Our target is the bacterial phosphohistidine phosphatase SixA: MDLILWRHAEAEPGDEGLPDIERALTPKGQKQAKRMGQWLDSQLPESCRILVSPAVRTVQTAEGLGRKYKTVPALAPGAEAAAILKAANWPASKETVVIVGHQPTLGQVAALLLAGEELDWEMKKAGAWWFVQREPEEPVTLKAVMSADLVVK

Our starting binder is a nanobody, numbered sequentially along its chain: EVQLVESGGGLVQAGGSLRLSCAASGFTSSIIFTDWYRQAPGKQRVVVASIFKRGSIFYSNSVKGRFTISRDNAKNTVYLQMNSLKPEDTAVYYCAAFAPSYRDGTLYYYWGQGTQVTVSS

Folding the sequences together gives this model.
Amino acid sequence: MDLILWRHAEAEPGDEGLPDIERALTPKGQKQAKRMGQWLDSQLPESCRILVSPAVRTVQTAEGLGRKYKTVPALAPGAEAAAILKAANWPASKETVVIVGHQPTLGQVAALLLAGEELDWEMKKAGAWWFVQREPEEPVTLKAVMSADLVVK
Amino acid sequence: EVQLVESGGGLVQAGGSLRLSCAASGFTSSIIFTDWYRQAPGKQRVVVASIFKRGSIFYSNSVKGRFTISRDNAKNTVYLQMNSLKPEDTAVYYCAAFAPSYRDGTLYYYWGQGTQVTVSS
């Protein structure tokens, strides 16, 4: 199974009276989402599950991929690392899964999968971490870490 | 290395109950989380419940309120209490654990061999 953790792109700062979940991407964030989305689309199989936090910034990031996706309330800001893994059906999903979500949760999942502990590892805005487990009892491996500034136009 | 053995499967009437056990042996102190999965014929394996070393518990929507996962650390055993069973719960149930290898600390997902649960109407 392949699992991709994709952090939302740069979002506007908080504003008085604006709920956090409604914060949208900046113009720079929209560009980041498009670049990363184009790269991901070029690397992903045609059949994959795209699971997105219901926050505006994560939905807008996922739009950069140009594929059909589902919003999943369990992935909302403040989700536990366990919720991410179980929404993905890790490691048993037959399809590749992309999770579009938030820090610190995505960094905690990455640390859990590679180090066995829920640590607050840093993940760049719009960045993607690609995990693989091919067979039962095979090790978990990190296939790639990609950021928008590394994507060639 | 972690070894897992499931037991407690069988045939039960709809509305009945079963308790599955997952006995862990080997290098068990380092288990990070333990899952119950099920696989119906022709379907993919799906998680139904999880218990983390830190105490977090997950249930899938299809079993929430009917199934209870628990752990006895003294026996190195994880249980799945299945109540109000439905024909749709018919599957092979697998125990699985995420843990480091004793040899080099590499993280693996260890699986049991499975136990059949059949719910008759």

The site includes the target's helical residues A82, L85, K86 and L112 to A115, a loop around W90, and an acidic loop from P136 to V140. The nanobody meets it with all three CDRs and part of its framework. The structures and the direction of each binding change are computed predictions, unconfirmed by measurement. We compare each design with the best so far, which we call the baseline.

We begin with two swaps, F to L at position 33 and R to S at position 54. In CDR1, F33 rests on the target's L85, while R54 in CDR2 forms a salt bridge with its E118. The variant is predicted to bind far less strongly than the baseline. No reliable bound arrangement emerges, so we cannot say which swap is responsible.

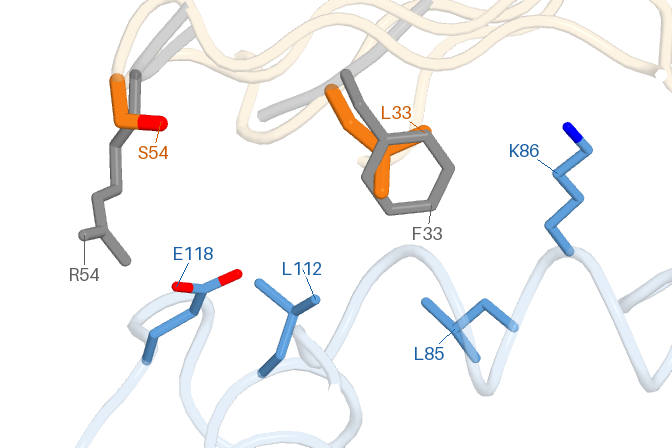
F to L at 33 and R to S at 54, with old side chains gray, new ones orange, and target L85, K86, L112 and E118 blue. Only one of the repeated predictions is pictured each time, with dashes for its possible hydrogen bonds; the text counts only contacts that most of the models share.

Next is Y to H at position 108, in CDR3, where the tyrosine lies against the target's E137, E138 and P139. The modelled interface is plausibly about as stable as before, and the baseline stays. Histidine keeps those neighbours and hydrogen bonds to the backbone of E137, but packing lost elsewhere may offset that gain.

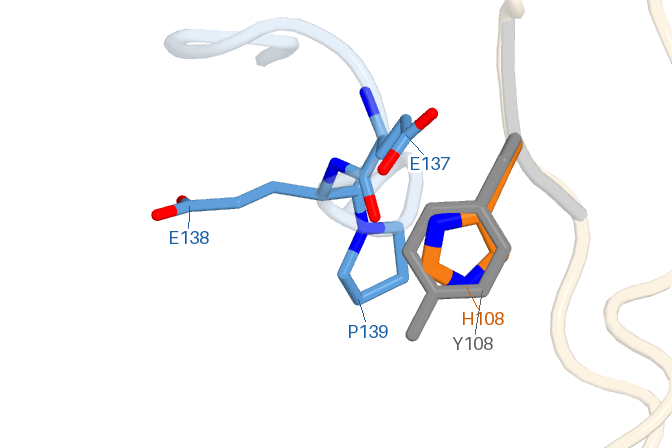
Y to H at 108, beside target E137, E138 and P139.

One residue along, we have Y to T at position 109, whose ring touches the target's P91. Predicted affinity moves upward, and this becomes the baseline. Threonine still touches P91 and adds a hydrogen bond to the target's Q133, so a small polar side chain seems to fit this spot better.

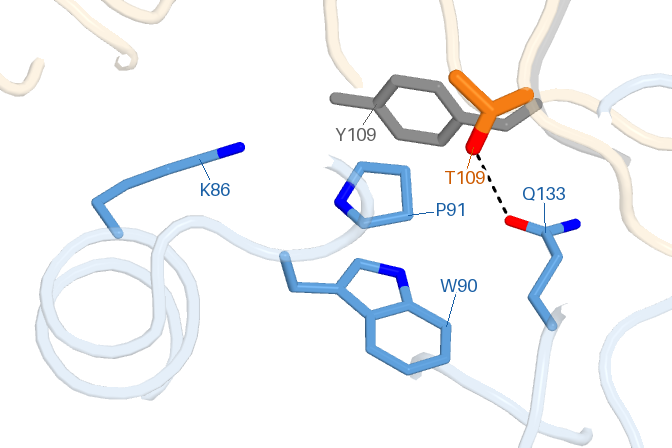
Y to T at 109, with target W90, P91 and Q133.

Now take two CDR3 swaps, Y to D at position 102 and Y to R at position 108. Y102 has no lasting contact with the target, and Y108 lies along the acidic loop. Relative to the baseline, the pair makes a better predicted binder, and both carry forward. D102 also finds no steady partner, while R108 keeps the packing and hydrogen bonds to the backbone of the target's E137. Positive charge plausibly suits that loop, though neither swap is tested alone.

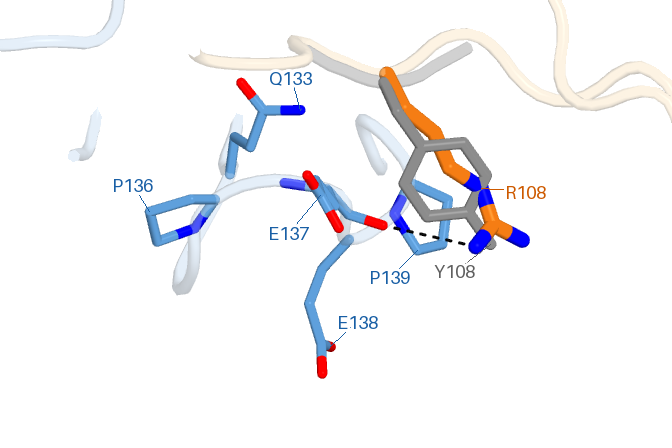
Y to R at 108, with target Q133 and P136 to P139.

What about Y to N at position 110, where a CDR3 tyrosine leans on the target's E137? This design is expected to bind less strongly than the baseline. Asparagine makes no lasting contact, and the binder's T109 loses a backbone hydrogen bond with E137. The ring may help hold this stretch against the target.

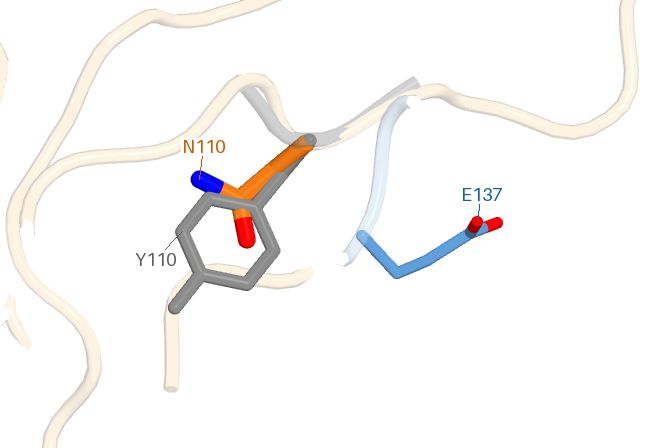
Y to N at 110, beside target E137.

The next design combines S to V at position 56, in CDR2, with Y to E at position 110. The serine hydrogen bonds to the target's E80, and the tyrosine rests on its E137. The computed interface is plausibly less stable. Valine only grazes the target's E80 and A82, the new glutamate puts negative charge near E137, and the binder's T109 again loses its backbone bond. Either swap could contribute.

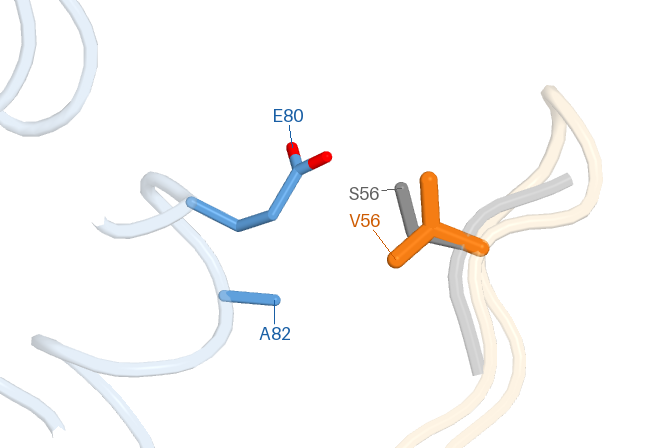
S to V at 56, near target E80 and A82.

Now consider R to S at position 54 with F to I at position 98. R54 pairs with the target's E118, and F98, in CDR3, sits against its L113 and V140. Predicted affinity rises, and both swaps join the baseline. The binder shifts on the target: I98 now meets the target's W90, and S54 just brushes its E80. The binder's F33 leaves target L85 for K86 and W90, and its S50 gains a hydrogen bond to K86. This new seating may outweigh the lost salt bridge and other contacts, but we cannot credit either swap alone.

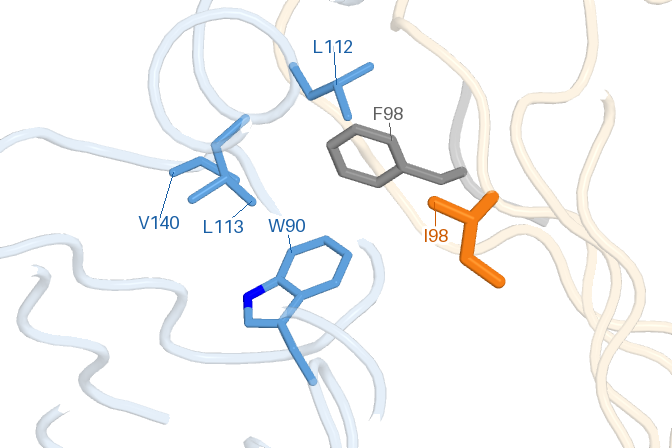
F to I at 98, among target W90, L112, L113 and V140.

From there we try T to F at position 109. The threonine now nestles against the target's P136, and their backbones share a hydrogen bond. The swap makes a far poorer predicted binder, with no dependable placement on the target. Since threonine also outperforms tyrosine here, a bulky ring is probably hard to accommodate.

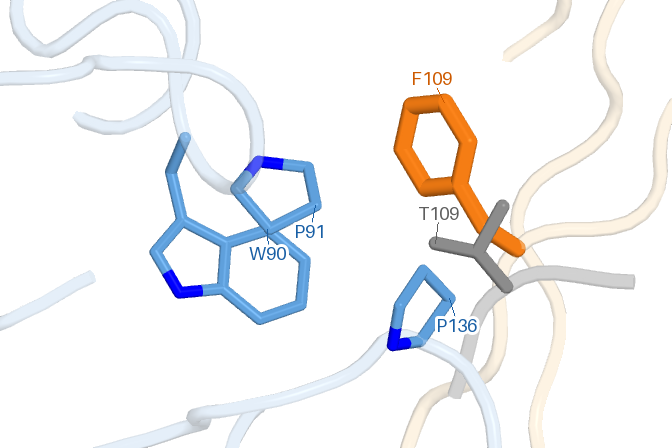
T to F at 109, with target W90, P91 and P136.

Back in CDR2, we pair F to W at position 52 with S to R at position 54. F52 contacts the target's A82 and K86, while S54 scarcely reaches its E80. The variant is predicted to bind about as strongly as the baseline, which we keep. Tryptophan covers the target's E80, A82 and E118, and arginine forms salt bridges with both glutamates. Those gains may be cancelled by losses, including the contact between binder F33 and target W90.

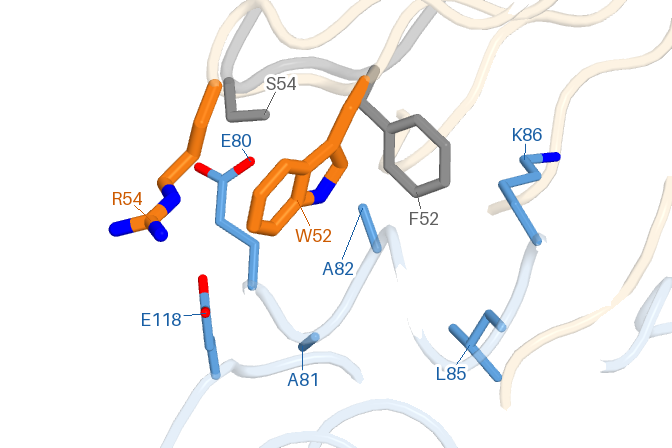
F to W at 52 and S to R at 54, with target E80, A82, K86 and E118.

Then comes L to F at position 107. This CDR3 leucine sits among the target's W90, L112 and L113, and its backbone hydrogen bonds to L113 and Q133. The modelled interface is plausibly far less stable. We have no trustworthy structure to inspect, but a rigid ring may be too large for the space leucine fills.

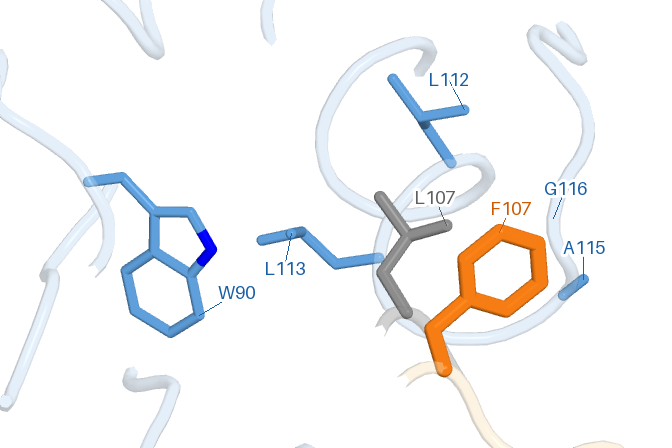
L to F at 107, among target W90, L112 and L113.

Staying in CDR3, take D to Y at position 104 and R to H at position 108. D104 skims the target's L114 and P139, and R108 lies along its E137 to P139. Predicted affinity hardly moves, so the baseline stands. Tyrosine settles on P139, while histidine touches only E137 and hydrogen bonds to its backbone. The binder's G105 loses its backbone bond to target G116, and the gains and losses seem to balance.

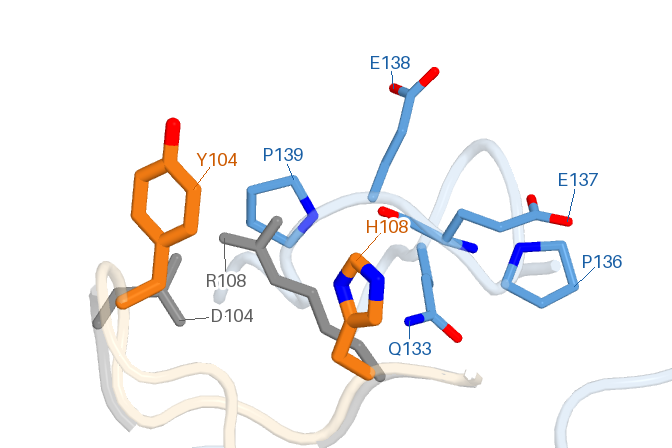
D to Y at 104 and R to H at 108, with target Q133 and P136 to P139.

Next we have S to R at position 56, replacing the serine that hydrogen bonds to the target's E80. Relative to the baseline, this makes a poorer predicted binder. Arginine does form a salt bridge with E80, but the binder's F33, I98 and L107 all lose touch with the target's W90. Making room for the long side chain may cost more than the new contacts return.

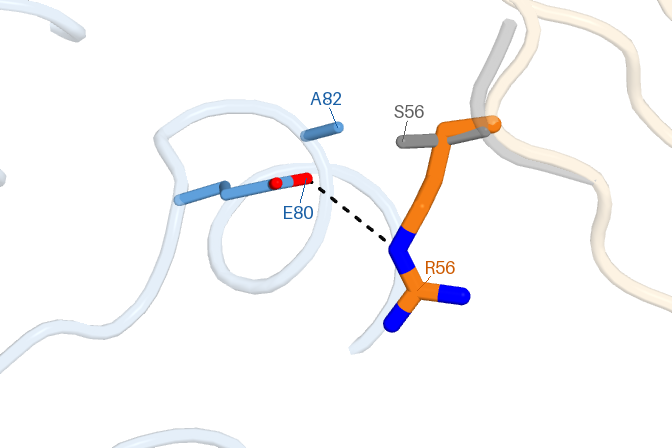
S to R at 56, near target E80 and A82.

Another design joins F to I at position 33 with F to E at position 58. Both rings touch the target's K86; F33 also meets its W90, and F58, in CDR2, its A82. The variant is expected to bind far less strongly than the baseline. I33 contacts the target's A82, L85 and K86 but not W90, which the binder's I98 also loses. E58 hardly reaches K86, despite the opposite charge. Lost aromatic packing is a likely cause, though we cannot separate the swaps.

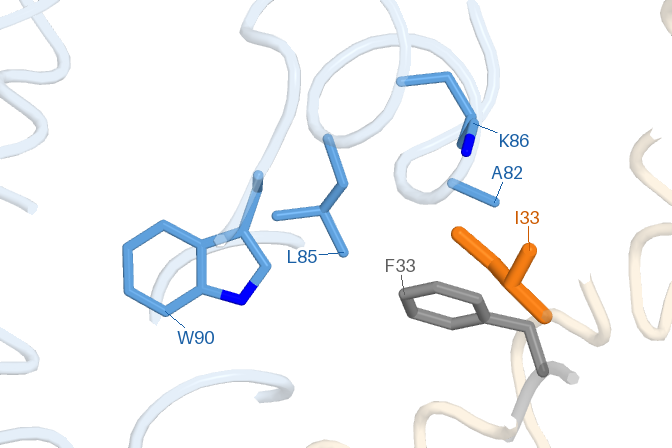
F to I at 33, with target A82, L85, K86 and W90.

We return to CDR3 for D to S at position 104 and T to L at position 106. D104 touches the target only lightly, whereas T106 rests on its L114 and V140 and hydrogen bonds to the V140 backbone. The computed interface is plausibly far less stable, and no convincing complex emerges. Leucine lacks threonine's hydroxyl, which may matter, although the swap at 104 could also contribute.

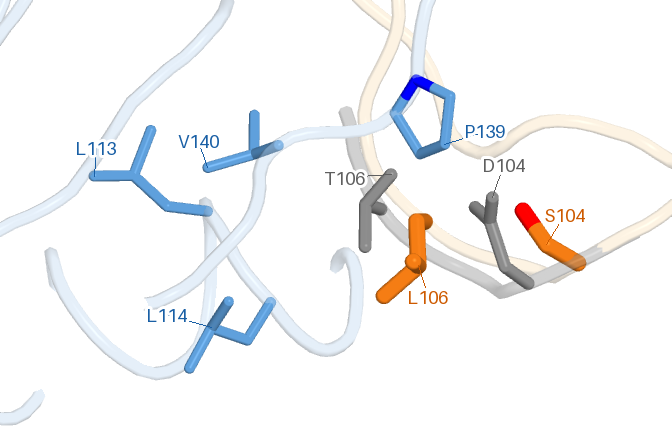
D to S at 104 and T to L at 106, with target L114, P139 and V140.

Now take R to L at position 108, where arginine runs beside the target's E137, E138 and P139. Predicted affinity moves sharply downward. Leucine keeps the glutamates as neighbours but loses P139, and the binder's framework residue W111 loses its packing and hydrogen bond with E137. Unlike tyrosine, histidine or arginine, leucine offers no polar group, which probably suits this acidic loop poorly.

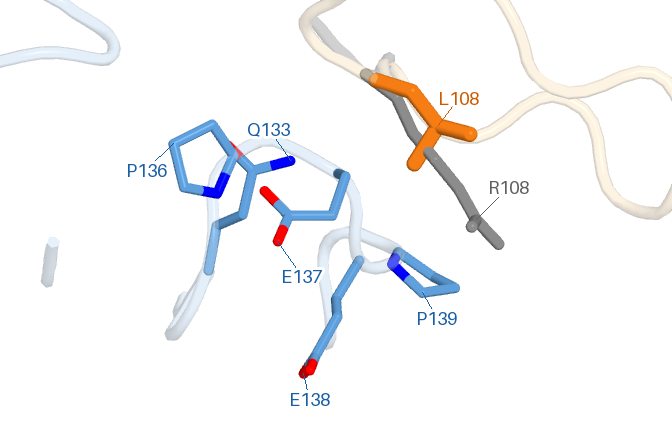
R to L at 108, with target Q133 and P136 to P139.

The best design overall, predicted to bind far better than the start, carries R to S at 54, F to I at 98, Y to D at 102, Y to R at 108 and Y to T at 109: EVQLVESGGGLVQAGGSLRLSCAASGFTSSIIFTDWYRQAPGKQRVVVASIFKSGSIFYSNSVKGRFTISRDNAKNTVYLQMNSLKPEDTAVYYCAAIAPSDRDGTLRTYWGQGTQVTVSS

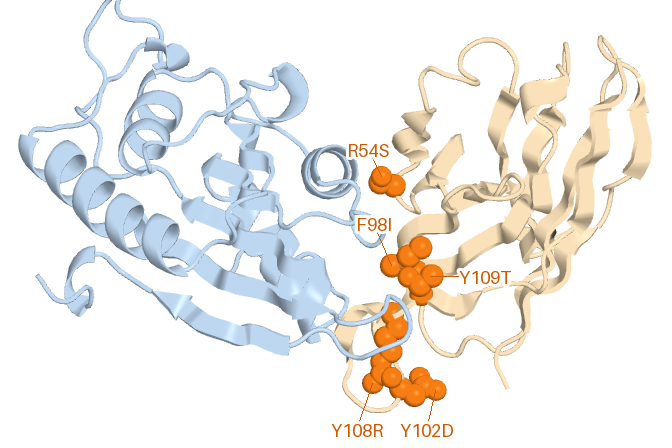
The whole final complex, with the target pale blue, the binder pale orange, and side chains that differ from the start as orange spheres.

So what does SixA want from a binder? The predictions favor hydrophobic packing around its W90, supplied by the binder's F33, I98 and L107. Around the target's K86, they favor aromatic rings at binder positions 33, 52 and 58, alongside a salt bridge from D35 and a hydrogen bond from S50, neither of which is varied here. Elsewhere on the binder, they favor small hydroxyl-bearing residues at 56, 106 and 109, a hydrogen bond donor such as arginine at 108, and tyrosine at 110. Some of these preferences, notably at 33, 58, 98 and 106, rest on paired swaps.

The predictions argue against bulky rings at 107 and 109, leucine at 108, and giving up the ring at 110. They also suggest that a new salt bridge is not worth having when it costs packing on the target's W90.